# Shaping a minibinder against a nucleotidyltransferase domain

The target is a nucleotidyltransferase domain-containing protein. Its site centers on a hydrophobic patch formed by helical F66, Y70 and F106 and a strand running through F89, V90 and I91. Acidic E51, D53 and D55 lie to one side, and a helix carrying E95, E98 and R99 to the other.

Target sequence: MVERSRRPHAQDGRQEAEEVISRIVKVIEQRYRPESIILFGSHAYGTPTEESDIDLLIVKRTRKPFHERYAEVSGLIRDVRRGWAVSTFVISPSELRERLRMGDQFLTEVMSRGRRLYGPEGVPPAG

Starting binder: MSREDRRMRRQLEFYFRMEEREFRGKSREEIIRELESVLKEMKDGVDDEEALEVIEEFLREIQ

Predicted complex (target, then binder):
């Protein structure tokens, strides 16, 4: 095996991010039980830095108000994110469908360029 | 601005966009009050001055 001391740091950081992302997704999958989870932003299609958030769009059938959705997910991942900055955005299937129909540029980009980490492909069915 | 404050601002931006239709007929002052209420419910211990600072910066940015 050829030693590659200069490369291990870059690969270690990327591997650490992917391991943290996997653990976060697992906790959300098991305890929040969303329809799908999409990774977007620099960790999905950019060059992330140590200041870059792990950006997750979480599609969850719910009628809870926005702040309750945020608080619930934030609490679930607090111990597993291990100091990584994580931004979670929770949207219902009907809200996502409506925003895409209206031409929302942000959500269109997330759904077309994002990396699906959990759940079926495409827009979730109407609830 | 701390990383936590930046995350809160991104959450407010998301909320504002999801509720854009409802906000369309409201005054700036009413929008500030609603965003302030949401932010304080998302983050325990946020005082009025801290919440207002984040909201004012957000509203300035989207002008």
């Amino acid at each position: 095996m050829v030693e590659r001391s200069r490369r291990p740091h870059a690969q270690d950081g990327r591997q650490e991010a992917e391991e943290v992302i996997s653990r976060i997704v697992k906790v959300i999958e098991q305890r929040y039980r969303p329809e799908s989870i999409i990774l977007f932003g620099s960790h999905a299609y950019g060059t992330p830095t140590e200041e870059s958030d792990i950006d997750l769009l979480i599609v969850k059938r719910t009628r809870k108000p926005f702040h309750e959705r945020y608080a619930e997910v934030s609490g679930l991942i607090r111990d597993v994110r291990r100091g990584w900055a994580v931004s979670t955005f929770v949207i219902s299937p009907s809200e996502l469908r409506e925003r895409l129909r209206m031409g929302d540029q942000f959500l269109t980009e997330v759904m077309s360029r994002g990396r699906r980490l959990y759940g079926p492909e495409g827009v979730p069915p109407a609830g | 601005m701390s990383r936590e404050d930046r995350r809160m601002r991104r959450q407010l931006e998301f909320y504002f966009r999801m509720e854009e239709r409802e906000f369309r007929g409201k005054s700036r002052e009413e929008i500030i009050r609603e965003l302030e209420s949401v932010l304080k419910e998302m983050k325990d211990g946020v005082d009025d001055e801290e919440a207002l600072e984040v909201i004012e910066e957000f509203l300035r940015e989207i002008q």

The 63-residue binder lays helix 1 across this site, while helix 2 meets the target's F66, H67 and Y70. Each trial makes changes to the template, the best design so far, and is compared with it. All structures and outcomes here come from modelling, and none has been checked by experiment.

## Helix 1 and helix 2 around the target's F66

Trial 1, M18L/R60D, is predicted to bind much better. On helix 1, L18 keeps methionine's contacts with the target's I91 and R99 and adds F66, although the binder's Q11 and V38 lose that ring. Position 60, on helix 3, has no lasting target contact before or after. A compact, branched leucine plausibly suits this hydrophobic spot, but the changes are not tested separately. Both enter the template.

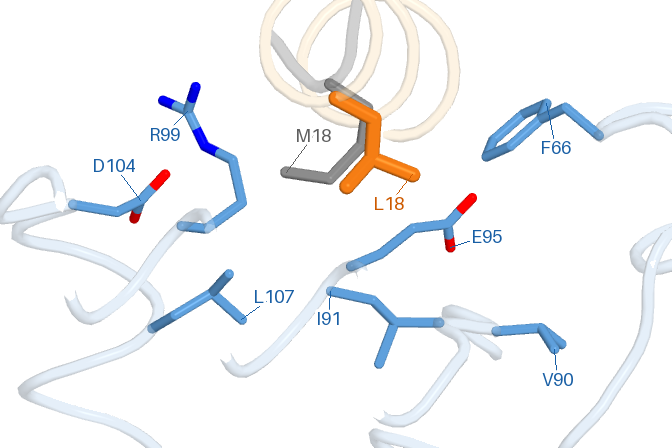
M18L near the target's F66, I91 and R99, with the old side chain gray, the new one orange and target residues blue. Only one of the repeated predictions is pictured each time, with dashes for its possible hydrogen bonds; only those that persist from model to model count as bonds in the text.

In trial 2, Y15F/L18F, predicted binding is sharply reduced. F15 still rests against the target's F66, and F18 extends leucine's contacts to L107. However, the binder's F14 loses the target's I91, and its M8 loses Y70. The larger ring at 18 may crowd its neighbors, or the hydroxyl at 15 may matter. The template stays.

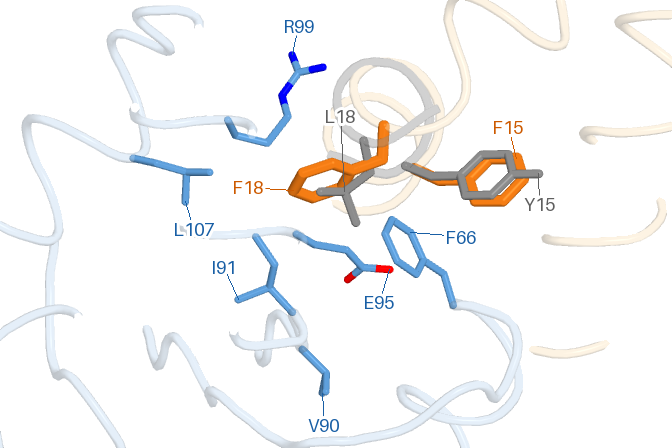
Y15F/L18F among the target's F66, I91, R99 and L107.

R9Y/L35F/E41K, trial 3, is predicted to strengthen binding. Neither position 9 on helix 1 nor 35 on helix 2 engages the target steadily in either form. K41, also on helix 2, still leans on the target's H67 but lacks glutamate's hydrogen bond to it. The contacts do not explain the gain. All three changes are carried forward.

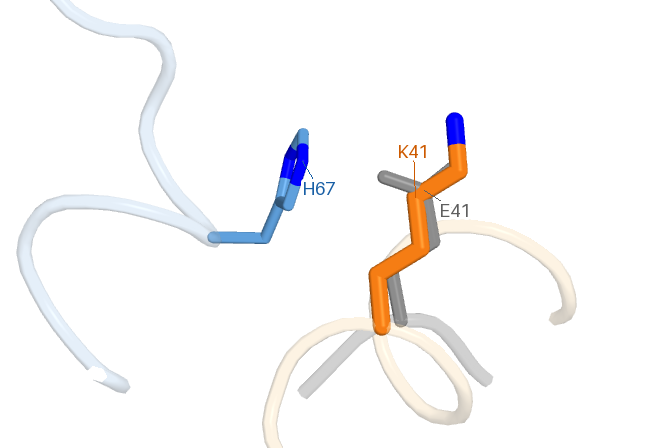
E41K beside the target's H67.

Trial 4, R21E/M42L, is predicted to bind worse. Reversing the charge at 21, late in helix 1, removes a salt bridge to the target's E98. On helix 2, L42 meets the target's F66, H67 and Y70 just as methionine does. The lost bridge is therefore the likelier cost, and neither change is kept.

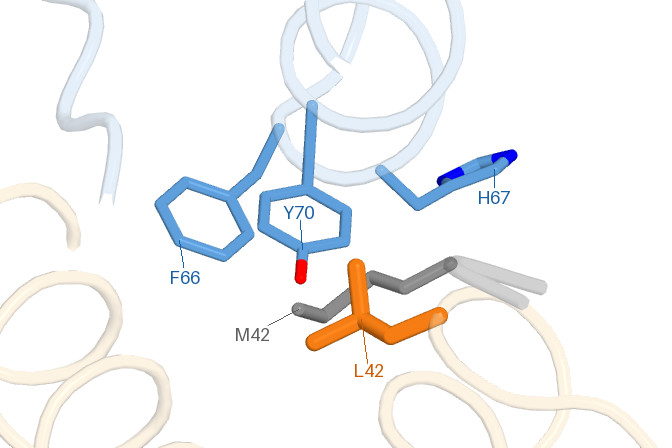
M42L against the target's F66, H67 and Y70.

## Helix 1 along the target's strand and acidic edge

With R10K/M42L in trial 5, predicted binding is greatly reduced. K10 retains arginine's salt bridge to the target's D55 and its contact with F89, and even bridges to D53. L42 keeps the same partners, while the binder's L18 loses the target's F66. Arginine's flat guanidinium may fit between carboxylate and ring better than lysine's amine, but the contacts offer no clear cause. The template stands.

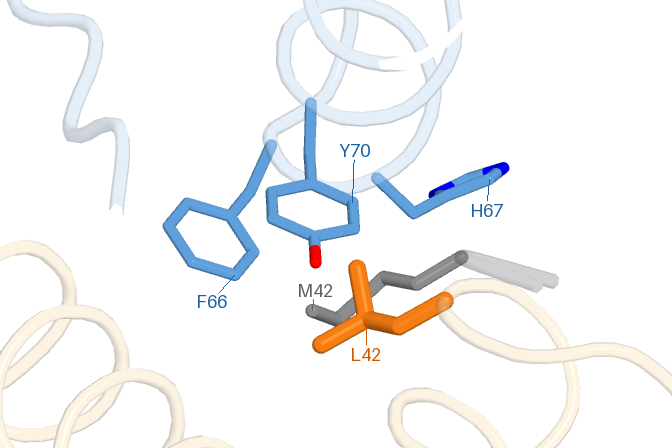
M42L with the target's F66, H67 and Y70.

Trial 6, R10T/F14Y/Y15T, is predicted to weaken binding severely, and the binder can no longer be placed reliably. In the template, R10 pairs with the target's D55, F14 nestles into the hydrophobic patch, and Y15 touches F66. Losing a charge, adding a hydroxyl in the patch and removing a ring could each contribute. The set is discarded.

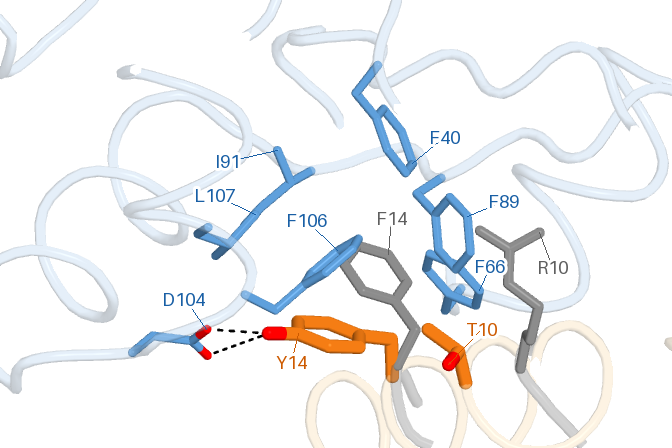
R10T/F14Y with the target's F40, F66, F89, I91 and F106.

For trial 7, R3P/E20L/V38L, predicted binding is again much reduced. Near the start of helix 1, proline gives up R3's hydrogen bond to the target's E51 backbone and its salt bridge to D53. L20 cannot replace E20's bridge to the target's R99, and L38 on helix 2 only grazes H67. Loosening the polar anchors at both ends of helix 1 probably accounts for the drop. Nothing is retained.

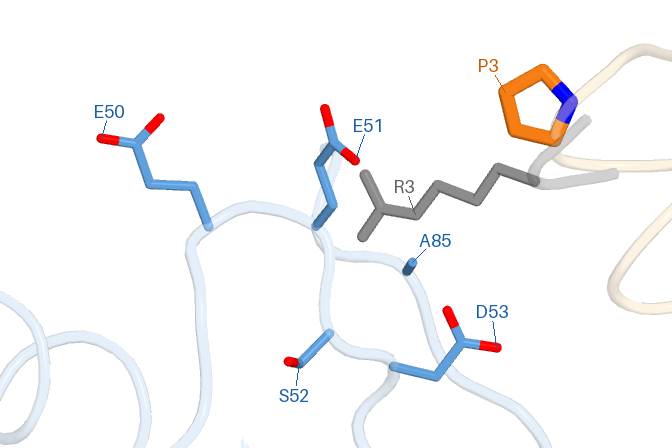
R3P near the target's E51, D53 and A85.

Q11N/F14Y, trial 8, is predicted to diminish binding greatly. The shorter N11 touches the target's F66 and Y70 but loses F89 and glutamine's hydrogen bond to the T88 backbone. Y14 keeps the patch's phenylalanines and picks up T88, yet leaves V90 and I91. The binder's R3 and R7 also lose their bridges to the target's D53, suggesting that the helix sits differently along the strand. The template is unchanged.

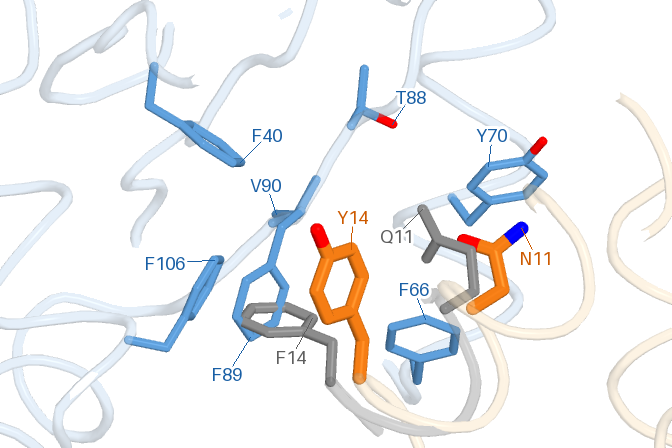
Q11N/F14Y among the target's F66, Y70, T88, F89 and F106.

Trial 9, R3H/R10F/K41T, is predicted to bind far worse and yields no trustworthy binding geometry. It replaces both arginines that bridge to the target's D53 and D55, along with the lysine resting on H67. Phenylalanine cannot pair with a carboxylate and histidine is mostly neutral, so lost charge complementarity is a reasonable guess. These changes are dropped.

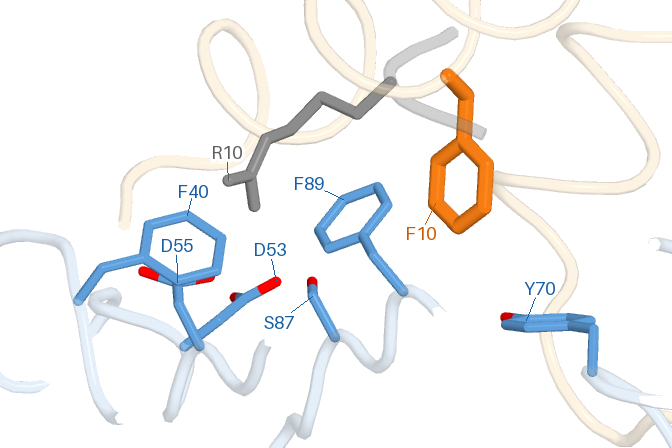
R10F near the target's D53, D55 and F89.

In trial 10, R10Q/L18R/E20R is predicted to weaken binding substantially. Q10 still touches the target's F89 but has no salt bridge to D55. R18 gains one to the target's E95, but leaves I91 and brings its charge close to R69. R20 forfeits the bridge to the target's R99. The new ion pair apparently cannot repay these losses, and the template holds.

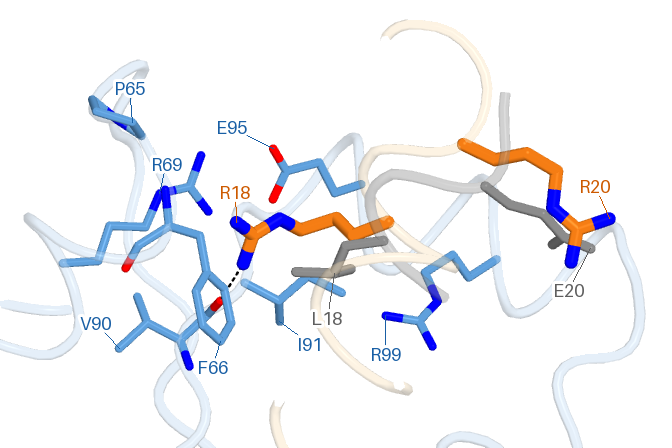
L18R/E20R near the target's F66, R69, I91, E95 and R99.

## The hydrophobic patch and its borders

Predicted binding is strongly reduced by R3Y/M42W in trial 11. Y3 abandons the target's E51 and D53 for A85 and R81, hydrogen bonding to the latter. W42 touches only Y70 of the target rings that methionine spans, and the binder's F14 trades the target's I91 for L57. The bulky replacements seem to shift the binder, and neither is adopted.

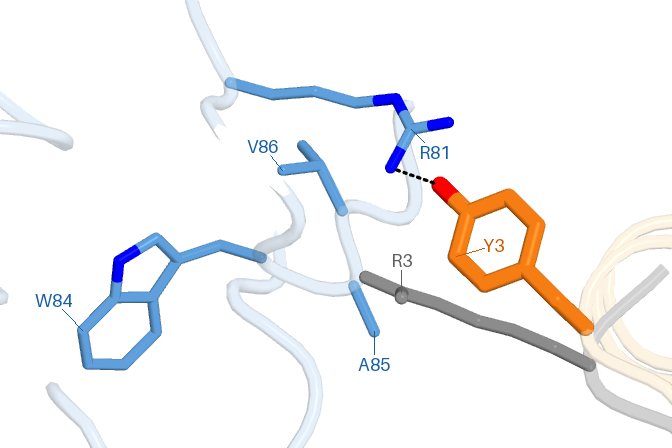
R3Y near the target's R81, W84 and A85, with the old binder laid onto the new pose.

Trial 12, F14W/R17Q, is also predicted to bind much worse. W14 reaches the target's L57 and L107 and hydrogen bonds to the V90 backbone. Meanwhile, the binder's Q11 loses the target's F89 and its L18 loses F66. Q17 merely brushes the target's R99, without the hydrogen bond that position 17 made through the backbone. The indole may gain its contacts at its neighbors' expense, though R17Q could share the blame. The template stays.

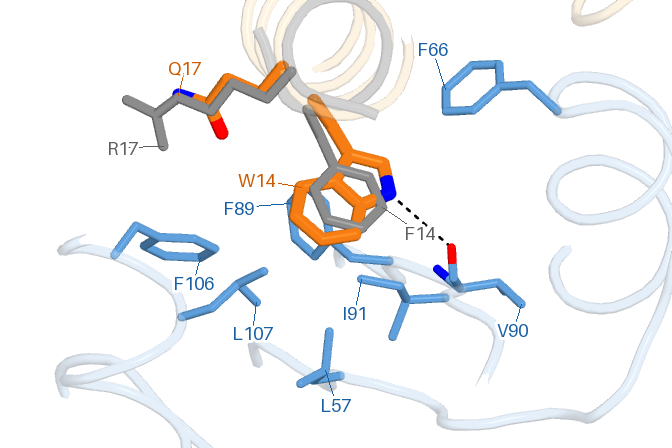
F14W/R17Q with the target's L57, F66, F89, V90, F106 and L107.

R10K/R21L/K41F, trial 13, is predicted to diminish binding markedly. K10 again keeps the target's D55 and F89. L21 cannot bridge to E98, and F41 moves from the target's H67 to Y70 and A71. The binder's R3 and E20 lose their bridges to the target's D53 and R99 as well, so weaker charge pairing along helix 1 is a plausible cause. None of this is carried forward.

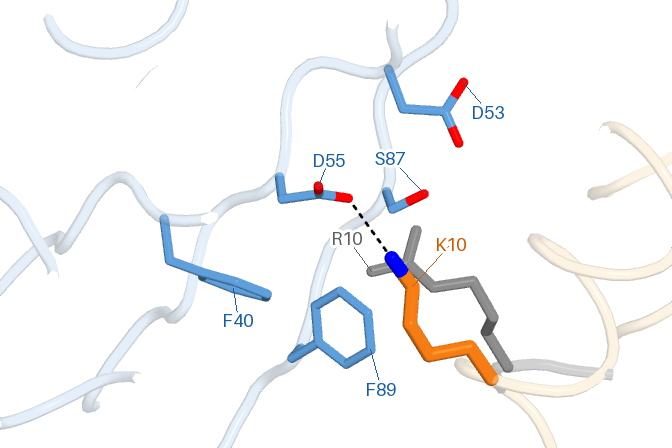
R10K near the target's D53, D55 and F89.

With L18A/M42Q in trial 14, predicted binding is heavily reduced. Alanine is too short to reach the target's F66 and I91, and only skims R99. Polar Q42 keeps the target's H67 and Y70 but also loses F66. Withdrawing hydrophobic cover from both sides of that ring is probably costly, and the pair is set aside.

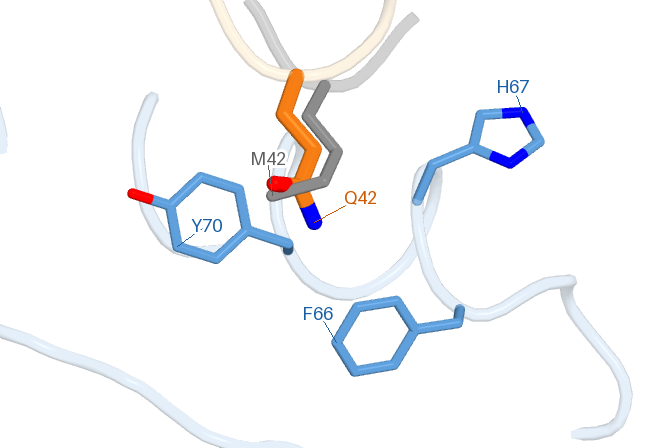
L18A/M42Q, shown at position 42 with the target's F66, H67 and Y70.

Trial 15, K26M/M42L/K43F, is predicted to boost binding. L42 preserves methionine's contacts with the target's F66, H67 and Y70. The other changes lie in loops: M26 has no persistent target contact, and F43 just brushes Y70. The binder's R7 gains a hydrogen bond to the target's V86 backbone, Q11 regains F66, and L18 exchanges F66 for E95. No change can be credited alone, but the leucine seen in trials 4 and 5 is evidently tolerated here. This design becomes the template.

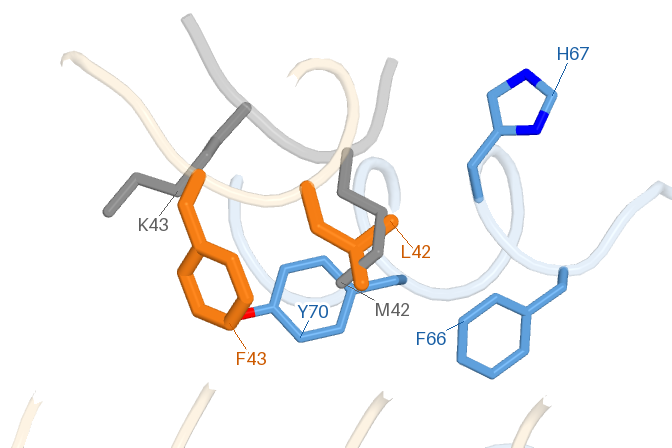
M42L/K43F beside the target's F66, H67 and Y70.

## Helix 1 from the target's D53 to R99

In trial 16, R10K/E20P/V38L, predicted binding is reduced. K10 keeps the target's D55 and F89, and L38 touches F66 as valine does. P20 lies against the target's R99 without a salt bridge, and proline may also distort the helix. The binder's R17 gains a bridge to the target's D104, but R3 loses its hydrogen bond to E51. The losses appear to outweigh that gain, and the template remains.

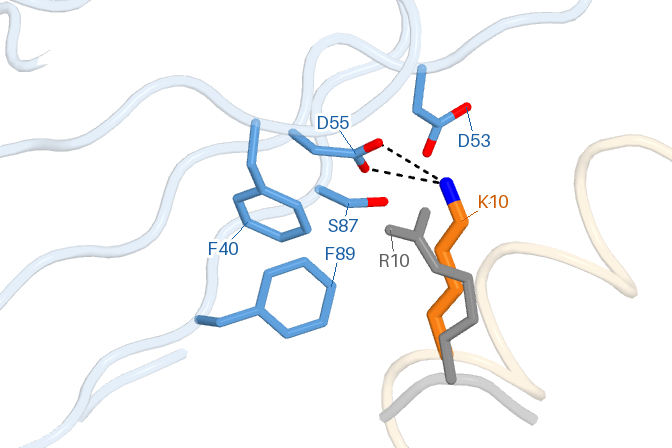
R10K beside the target's D53, D55 and F89.

Trial 17, R7Y/Q11I/L42I, is predicted to weaken binding greatly. Y7 gives up the salt bridge to the target's D53 and the hydrogen bond to V86, instead lying along S87 and F89 and hydrogen bonding to T88. I11 keeps glutamine's aromatic partners, but its side chain cannot bond to the target's T88 backbone. I42 matches leucine's contacts. The lost polar interactions are the most evident cost, and the changes are not kept.

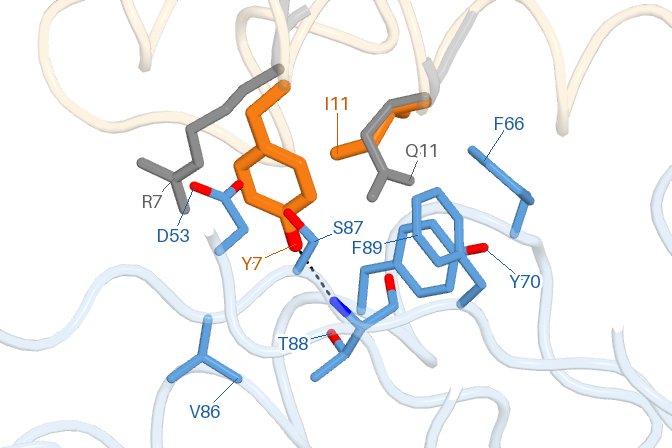
R7Y/Q11I among the target's D53, F66, Y70, V86, T88 and F89.

## The whole interface

The best design comes from trial 15 and carries R9Y/M18L/K26M/L35F/E41K/M42L/K43F/R60D. It is predicted to bind far better than the starting binder, with a confidently modelled interface.

Final binder: MSREDRRMYRQLEFYFRLEEREFRGMSREEIIREFESVLKKLFDGVDDEEALEVIEEFLDEIQ

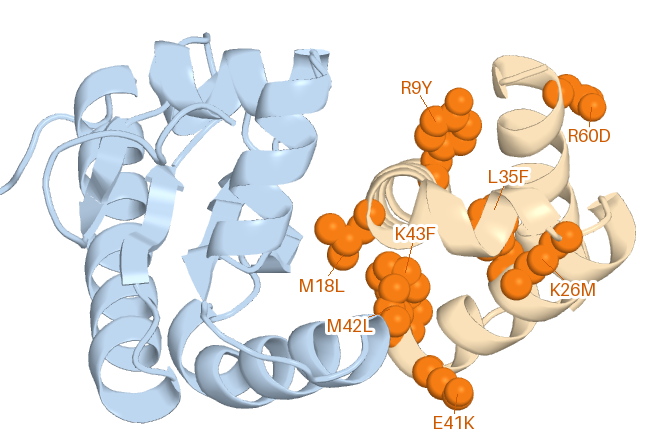
The final complex, with the target pale blue, the binder pale orange and side chains that differ from the start as orange spheres.

The predictions favor a closely fitted hydrophobic center: phenylalanine at binder position 14 among the target's F66, F89, V90, I91 and F106, with Y15 against F66 and leucine at 18 beside I91. On helix 2, they favor leucine or methionine at 42 across the target's F66, H67 and Y70, supported by V38 and K41.

Around that center, they favor matched polar groups. The binder's R3, R7 and R10 face the target's E51, D53 and D55, and Q11 bonds to the T88 backbone. At the far end, the binder's R17 and E20 hold the target's R99. Arginine also looks preferable at 21, although its bridge to the target's E98 is not a steady feature of the final model.

The predictions argue against giving up these polar anchors, placing tyrosine or tryptophan at 14, or making 18 or 42 much larger, smaller or polar. Every design replacing R10, even with lysine, is predicted to bind worse. Because changes always come in groups, these preferences are inferences, and extra contacts alone do not signal better predicted binding.